Interviewer: What is the target?

Designer: Immunity protein 50 from Actinomycetes, possibly just one domain of it. The binder is a nanobody.

Interviewer: The target sequence is: MADYWDLPGLAEVYFEDSWVLDVIAQPGRVGLDMDIVLRESHPDYRPPAPGEQYCYRRGRLIFAQVRSLSWQDQGAPPATDASGDHDYGSIDEFEVEEGNFTLTGDFGTVRLTSAAPQIVWAPTAGS

The starting nanobody, numbered sequentially, is: EVQLVESGGGLVQAGGSLRLSCAASGSTLSIHKNRWYRQAPGKQRELVASITRRGRLSYVDSVKGRFTISRDNAENTLYLQMNSLKPEDTAVYYCWDVDLDGGPNEYWGQGTQVTVSS

Structure prediction before any mutation:
Amino acid sequence: MADYWDLPGLAEVYFEDSWVLDVIAQPGRVGLDMDIVLRESHPDYRPPAPGEQYCYRRGRLIFAQVRSLSWQDQGAPPATDASGDHDYGSIDEFEVEEGNFTLTGDFGTVRLTSAAPQIVWAPTAGS
Amino acid sequence: EVQLVESGGGLVQAGGSLRLSCAASGSTLSIHKNRWYRQAPGKQRELVASITRRGRLSYVDSVKGRFTISRDNAENTLYLQMNSLKPEDTAVYYCWDVDLDGGPNEYWGQGTQVTVSS
């Protein structure tokens, strides 16, 4: 059993203090819309904005070629902030076992078999 | 070299309580993410409880309501309070710490035996 930071390209992010904004399941694909904490080693890193502890960047964590999916506690309600924005907290646990992935958080528990996940970053205004 | 040290294990009758502690040898625990794992004879190591930097707690279902993970910043110590112990809780318990600010640097303890007699 391993953690997500052993996966290619994921050692540069920090999911335990990132925000999960939505979880989207489609045939063959699961995506998590997130506000992702970048580590200083990440090529897009910049110093945190005033008042923030971390550097955040919007993106989607995508599992493609999903061959099986189990989602326990699907439908748990999100937290809602004063502006009406929803979140499902962080990824509490992200277990990795040879193409088998388990993600746990306020969104429930998602177990899937798939290709290794990738992050698709939202466009930035001036990078 | 930083090494995590567990204490508080031992032999206890079913229904009893133990409090496990974990501290870093020659340093302090990271405050990013901490976990307790256990490994029973002939079984794989399993996650028991976790606490995140923001204090979010999670537990495996078999210990919910009986075990409590906590962290004492003044003592730089991770705890596992284990109440209503059952024979199936018999295992070696390991603390785990990760320093996430400098990159994911994981640290494991050597383990402490918990034995629950029926």
């Amino acid at each position: 059993m391993a953690d997500y930071w052993d996966l290619p390209g994921l050692a540069e992010v920090y999911f335990e203090d990132s925000w999960v904004l939505d979880v989207i399941a489609q045939p063959g694909r699961v995506g998590l819309d997130m506000d992702i904490v970048l580590r200083e080693s990440h090529p897009d890193y910049r110093p945190p904005a005033p008042g923030e502890q971390y550097c955040y960047r919007r993106g989607r964590l995508i599992f493609a070629q999903v061959r099986s999916l189990s989602w326990q506690d699907q439908g748990a309600p999100p937290a809602t902030d004063a502006s009406g924005d929803h979140d499902y907290g962080s990824i509490d646990e992200f277990e990795v076992e040879e193409g088998n992935f388990t993600l746990t958080g306020d969104f429930g528990t998602v177990r899937l078999t798939s290709a290794a996940p990738q992050i698709v970053w939202a466009p930035t205004a001036g990078s | 070299e930083v090494q995590l040290v567990e204490s508080g294990g031992g032999l206890v009758q079913a229904g009893g309580s133990l409090r496990l502690s974990c501290a870093a040898s020659g340093s302090t625990l990271s405050i990013h993410k901490n976990r307790w794992y256990r490994q029973a004879p002939g079984k794989q190591r399993e996650l028991v409880a976790s606490i995140t930097r923001r204090g979010r707690l999670s537990y495996v279902d078999s210990v919910k309501g009986r075990f409590t993970i906590s962290r004492d910043n003044a003592e730089n110590t991770l705890y596992l309070q284990m109440n209503s112990l059952k024979p199936e809780d018999t295992a070696v318990y390991y603390c785990w710490d990760v320093d996430l600010d400098g990159g994911p640097n994981e640290y494991w303890g050597q383990g402490t035996q918990v034995t629950v007699s029926s």

Where does it sit?

Designer: Its CDR1 and CDR2 regions face acidic target residues, including Glu16, Asp92, Glu93 and Asp106, while CDR3 gathers around the target's Trp5. Structures and outcomes here are all computed, with a prediction rather than an experiment deciding each verdict.

Interviewer: The first trial makes K33N and R53N. Does that reduce predicted binding?

Designer: Yes, sharply. The binder's Lys33, in CDR1, forms salt bridges with the target's Glu16 and Glu93 and a hydrogen bond to the Asp92 backbone. Arg53, in CDR2, rests against target Asp17. The variant has no reliable pose, plausibly because short, neutral asparagines suit this acidic surface poorly. The start remains the running best.

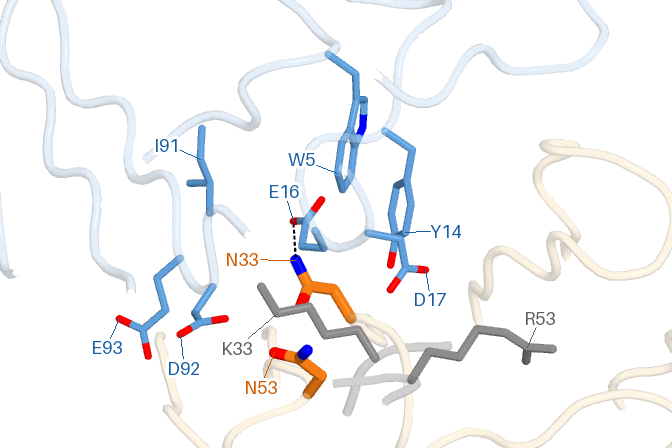
K33N and R53N near target Glu16, Asp17 and Glu93, with old side chains gray, new ones orange and target residues blue. The close-ups each come from a single predicted structure, whose polar contacts are dashed; the text follows the consensus of the predictions, so the two can differ.

Interviewer: Do S58T and L100V improve predicted binding?

Designer: No, they make it worse. Binder Ser58, in CDR2, only grazes target Glu93. Leu100, in CDR3, lies against target Trp5, Tyr14 and Arg39. Valine may be too short to fill that space, though the new pose is too uncertain to tell.

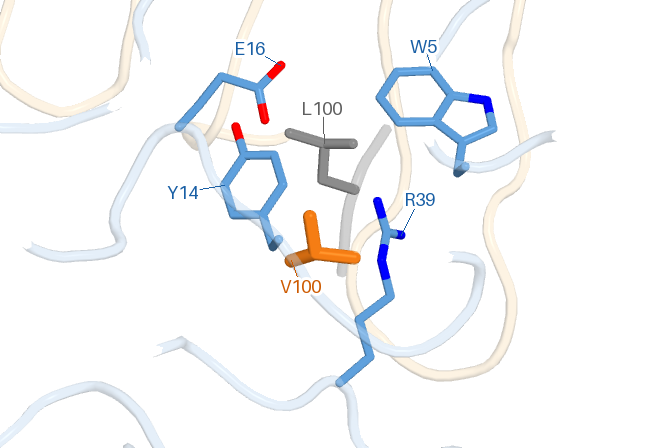
L100V with target Trp5, Tyr14, Glu16 and Arg39.

Interviewer: What's the predicted effect of G102S and E106V, both in CDR3?

Designer: Positive. Binder Glu106 hydrogen-bonds to target Trp5 but sits near the like-charged Asp3. Valine gives up that bond, still presses on Trp5 and presumably relieves the repulsion. Position 102 makes no lasting contact either way, though its contribution can't be excluded. Elsewhere, binder His32, Leu47 and Thr52 pick up target Tyr14, Glu95 and Glu16 respectively, while Arg53 leaves Asp17. Both changes enter the running best.

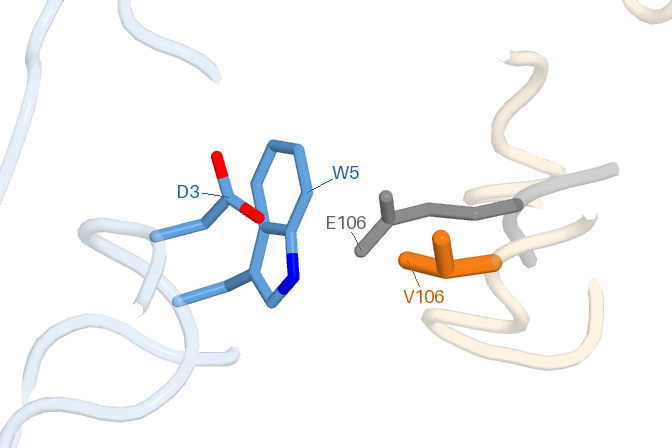
E106V beside target Asp3 and Trp5.

Interviewer: Gain, loss or no change from R35G with L100F?

Designer: A large predicted loss, with no trustworthy pose. Binder Arg35, in CDR1, bridges to target Asp3 and Glu93, which glycine cannot do. Phenylalanine also adds bulk where Leu100 meets target Trp5 and Tyr14. This trial alone can't separate the two.

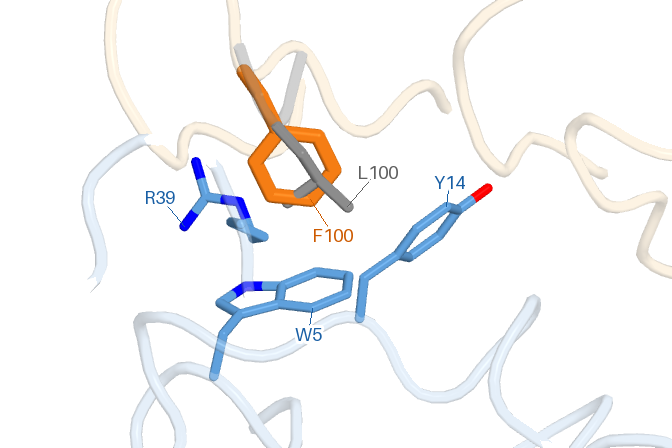
L100F laid onto the earlier pose, near target Trp5, Tyr14 and Arg39.

Interviewer: How do R53K and R56S, in CDR2, alter the modelled interaction?

Designer: It is diminished. Binder Arg53 hydrogen-bonds to target Tyr54, which lysine only brushes. Arg56 forms salt bridges with target Asp92 and Asp106, whereas serine hardly reaches Asp92. The neighbouring Arg54 also slips off target Asp17. The lost charge pairing is a likely contributor.

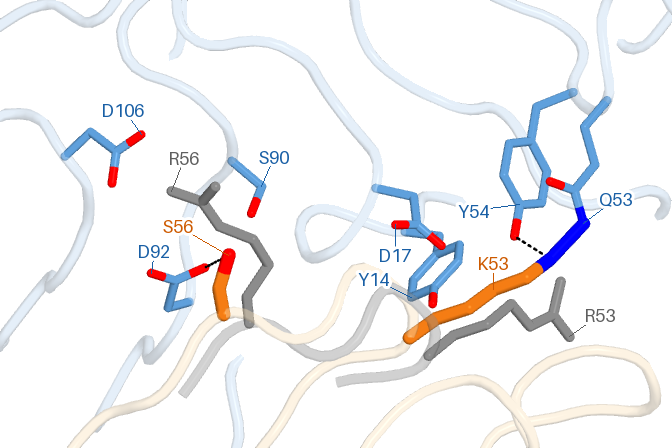
R53K and R56S with target Asp17, Tyr54, Asp92 and Asp106.

Interviewer: Do S50N and V98A reduce predicted binding?

Designer: Yes, greatly, and no convincing pose emerges. Binder Ser50, in CDR2, hydrogen-bonds to target Glu93, and Val98, in CDR3, leans on target Trp5. Asparagine may crowd the first contact, while alanine offers less nonpolar surface to the second.

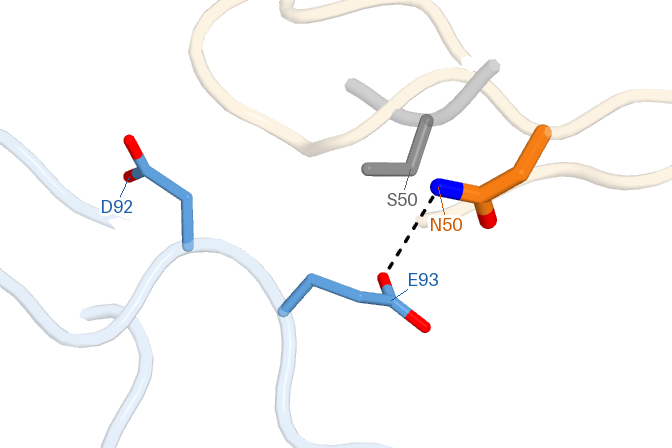
S50N near target Asp92 and Glu93.

Interviewer: Do R35N and S50K improve predicted binding?

Designer: No, they make it much worse. Both original residues hold target Glu93. One might expect lysine at 50 to replace the charge removed at 35, but the complex no longer settles. Perhaps the position of the charge matters, or lysine is too long here.

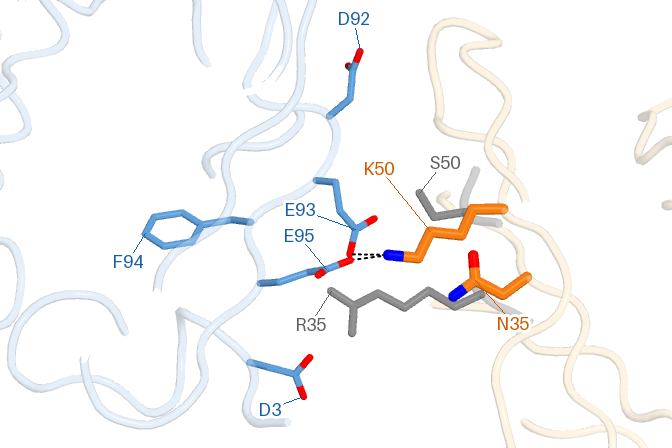
S50K and R35N around target Asp3 and Glu93.

Interviewer: What's the predicted effect of S50E with P104E?

Designer: Strongly negative, leaving the pose unresolved. A hydrogen-bond donor to target Glu93 becomes a carboxylate that would probably repel it. In CDR3, binder Pro104 sits against target Trp5, and glutamate swaps that rigid, nonpolar ring for a flexible, charged chain.

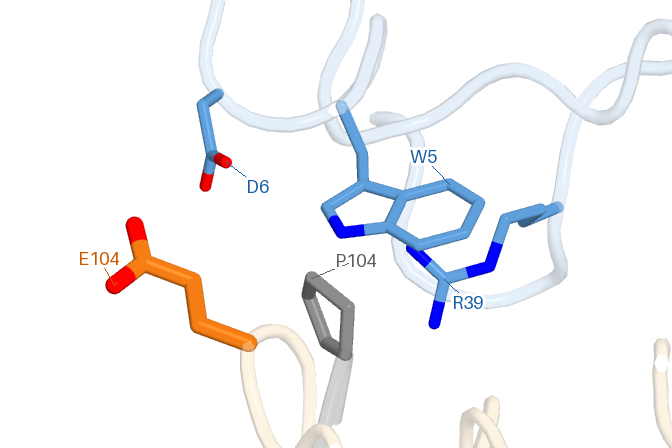
P104E laid onto the earlier pose, near target Trp5, Asp6 and Arg39.

Interviewer: Gain, loss or no change from L100P and P104I?

Designer: A heavy predicted loss. Both original residues touch target Trp5, and Leu100's backbone hydrogen-bonds to target Arg39. The replacements are nonpolar too, but removing one proline and adding another could reshape CDR3. No dependable pose is available to confirm that.

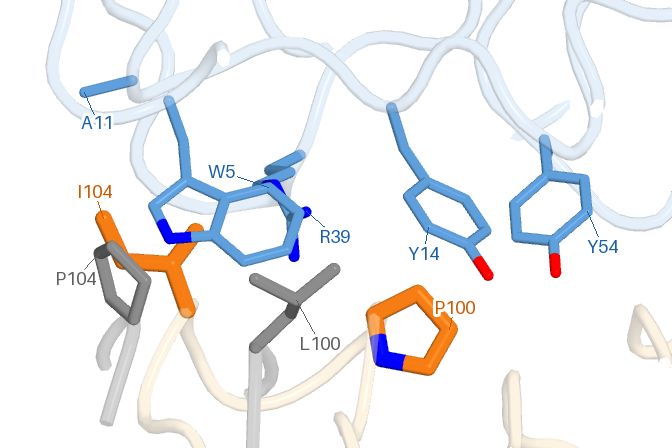
L100P and P104I with target Trp5, Tyr14 and Arg39.

Interviewer: How do V98W and P104T alter the modelled interaction?

Designer: It is greatly diminished, and the binder's placement becomes uncertain. Val98 and Pro104 both nestle against target Trp5. Tryptophan may be too large for the valine's space, and threonine lacks proline's hold on the backbone.

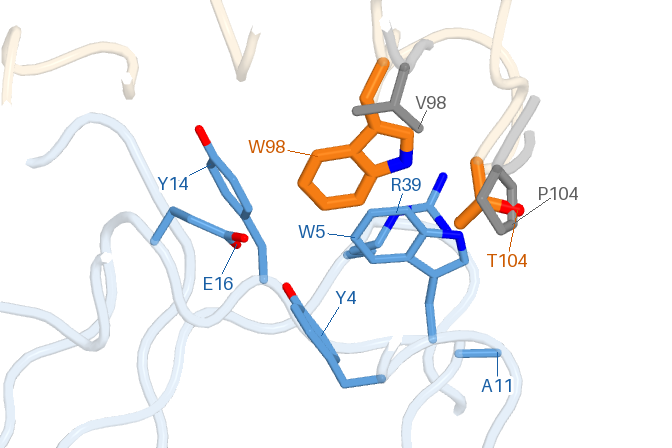
V98W and P104T around target Trp5, Tyr14 and Arg39.

Interviewer: Do T52R and R56Y, in CDR2, reduce predicted binding?

Designer: Yes, severely, with no clear pose. Binder Thr52 touches target Glu16, so arginine has a suitable charge but perhaps no room. Tyrosine at 56 cannot keep the salt bridges to target Asp92 and Asp106.

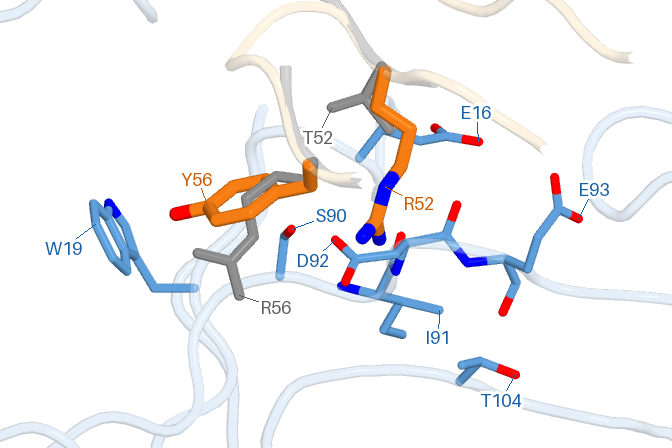
T52R and R56Y laid onto the earlier pose, near target Glu16, Trp19 and Asp92.

Interviewer: Does R56Y with L57Q improve predicted binding?

Designer: No, it makes it worse, though less drastically. Tyrosine lies against target Asp92 and hydrogen-bonds to Asp106, while binder Arg54 takes up a salt bridge there. Position 57 makes no persistent contact before or after. Binder His32 loses target Tyr14, and Lys64 comes near the like-charged target Arg111. Since tyrosine can be accommodated, T52R probably deepened the previous loss.

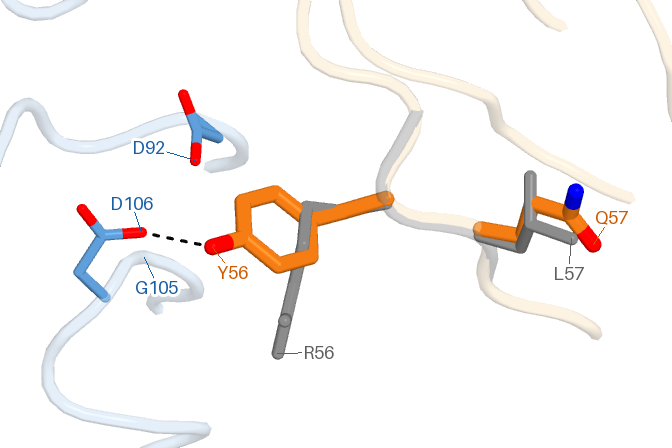
R56Y and L57Q, with the old binder laid onto the new pose, near target Asp92 and Asp106.

Interviewer: What's the predicted effect of K33N with T52Y?

Designer: Very negative. Both original residues touch target Glu16. Asparagine again removes Lys33's salt bridges, and tyrosine puts a bulky ring in place of a small threonine. Neither K33N variant finds a reliable pose, which casts suspicion on that shared change.

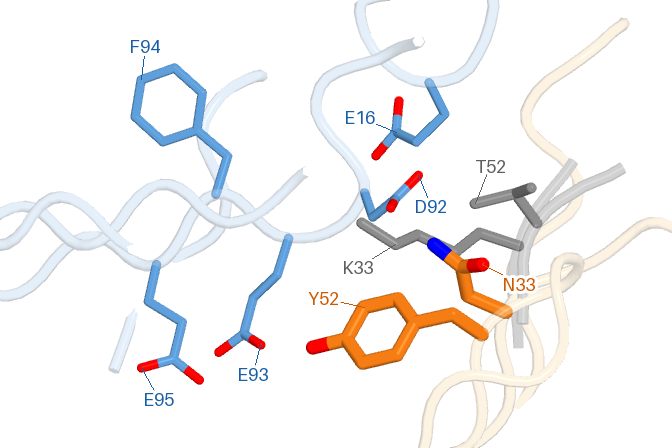
K33N and T52Y near target Glu16, Asp92 and Glu93.

Interviewer: Gain, loss or no change from R56K and L100F?

Designer: A large predicted gain. Lysine keeps the salt bridges to target Asp92 and Asp106. Phenylalanine keeps target Trp5 and Tyr14 and also reaches Glu16, although the backbone bond from position 100 to Arg39 goes. Binder framework Asp61 gains a salt bridge with target Arg111, while His32 leaves Tyr14 and Thr52 leaves Glu16. A ring may fill this aromatic patch better, but neither change can claim sole credit. Both join the running best, and R35G now looks the likelier cause of the earlier loss with L100F.

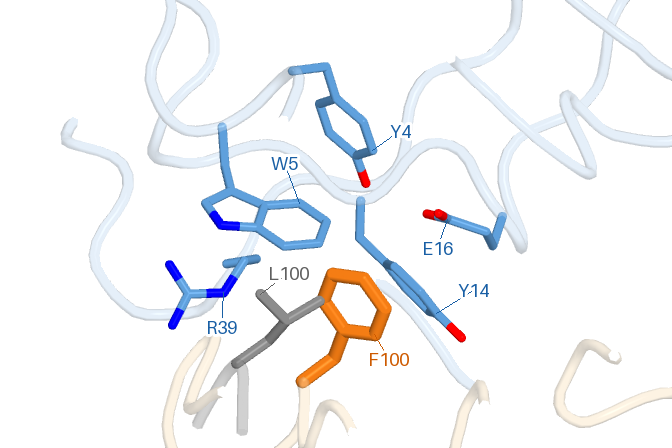
L100F among target Trp5, Tyr14, Glu16 and Arg39.

Interviewer: How do R35N and S50D alter the modelled interaction?

Designer: It is sharply diminished, with no credible pose. Binder Arg35's bridges to target Asp3 and Glu93 cannot survive as asparagine, and Ser50's hydroxyl becomes a negative charge beside Glu93. Both plausibly work against this acidic patch.

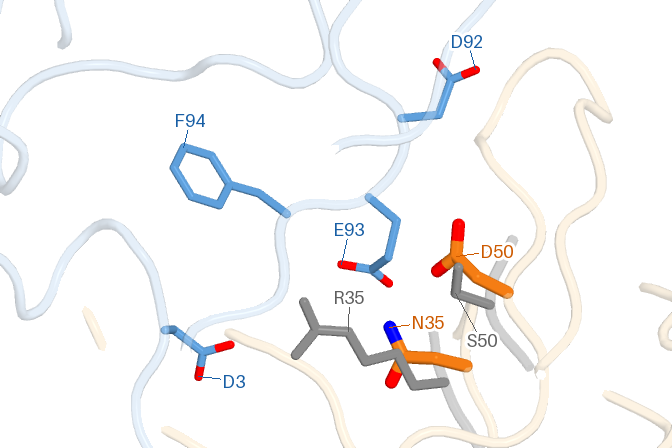
R35N and S50D laid onto the earlier pose, near target Asp3 and Glu93.

Interviewer: Which design is best overall?

Designer: The one carrying R56K, L100F, G102S and E106V. It has a confidently modelled interface and is predicted to bind far better than the start.

Its sequence is: EVQLVESGGGLVQAGGSLRLSCAASGSTLSIHKNRWYRQAPGKQRELVASITRRGKLSYVDSVKGRFTISRDNAENTLYLQMNSLKPEDTAVYYCWDVDFDSGPNVYWGQGTQVTVSS

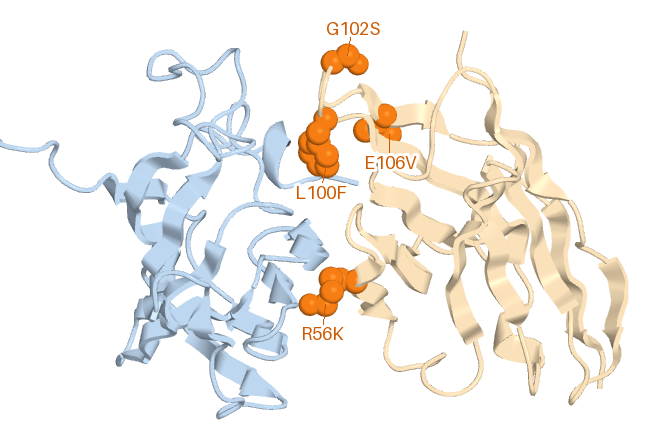
The final complex, with the target pale blue, the binder pale orange and side chains that differ from the start as orange spheres.

Interviewer: What does this target want from a binder?

Designer: The predictions favor well-placed positive charges against its acids: binder Lys33 for Glu16 and Glu93, Arg35 for Asp3 and Glu93, and a long basic side chain at 56 for Asp92 and Asp106. They favor a small hydroxyl at 50, beside Glu93, and a compact residue at 52. Around the target's Trp5, they favor a fitted nonpolar surface of binder Trp96, Val98, Phe100, Pro104 and Val106.

Because the changes come in pairs, these preferences are inferences. They argue against neutralising the binder's positions 33, 35 or 56, putting acids near the target's Asp3 or Glu93, enlarging 50 or 52, resizing Val98, and moving or removing the CDR3 proline.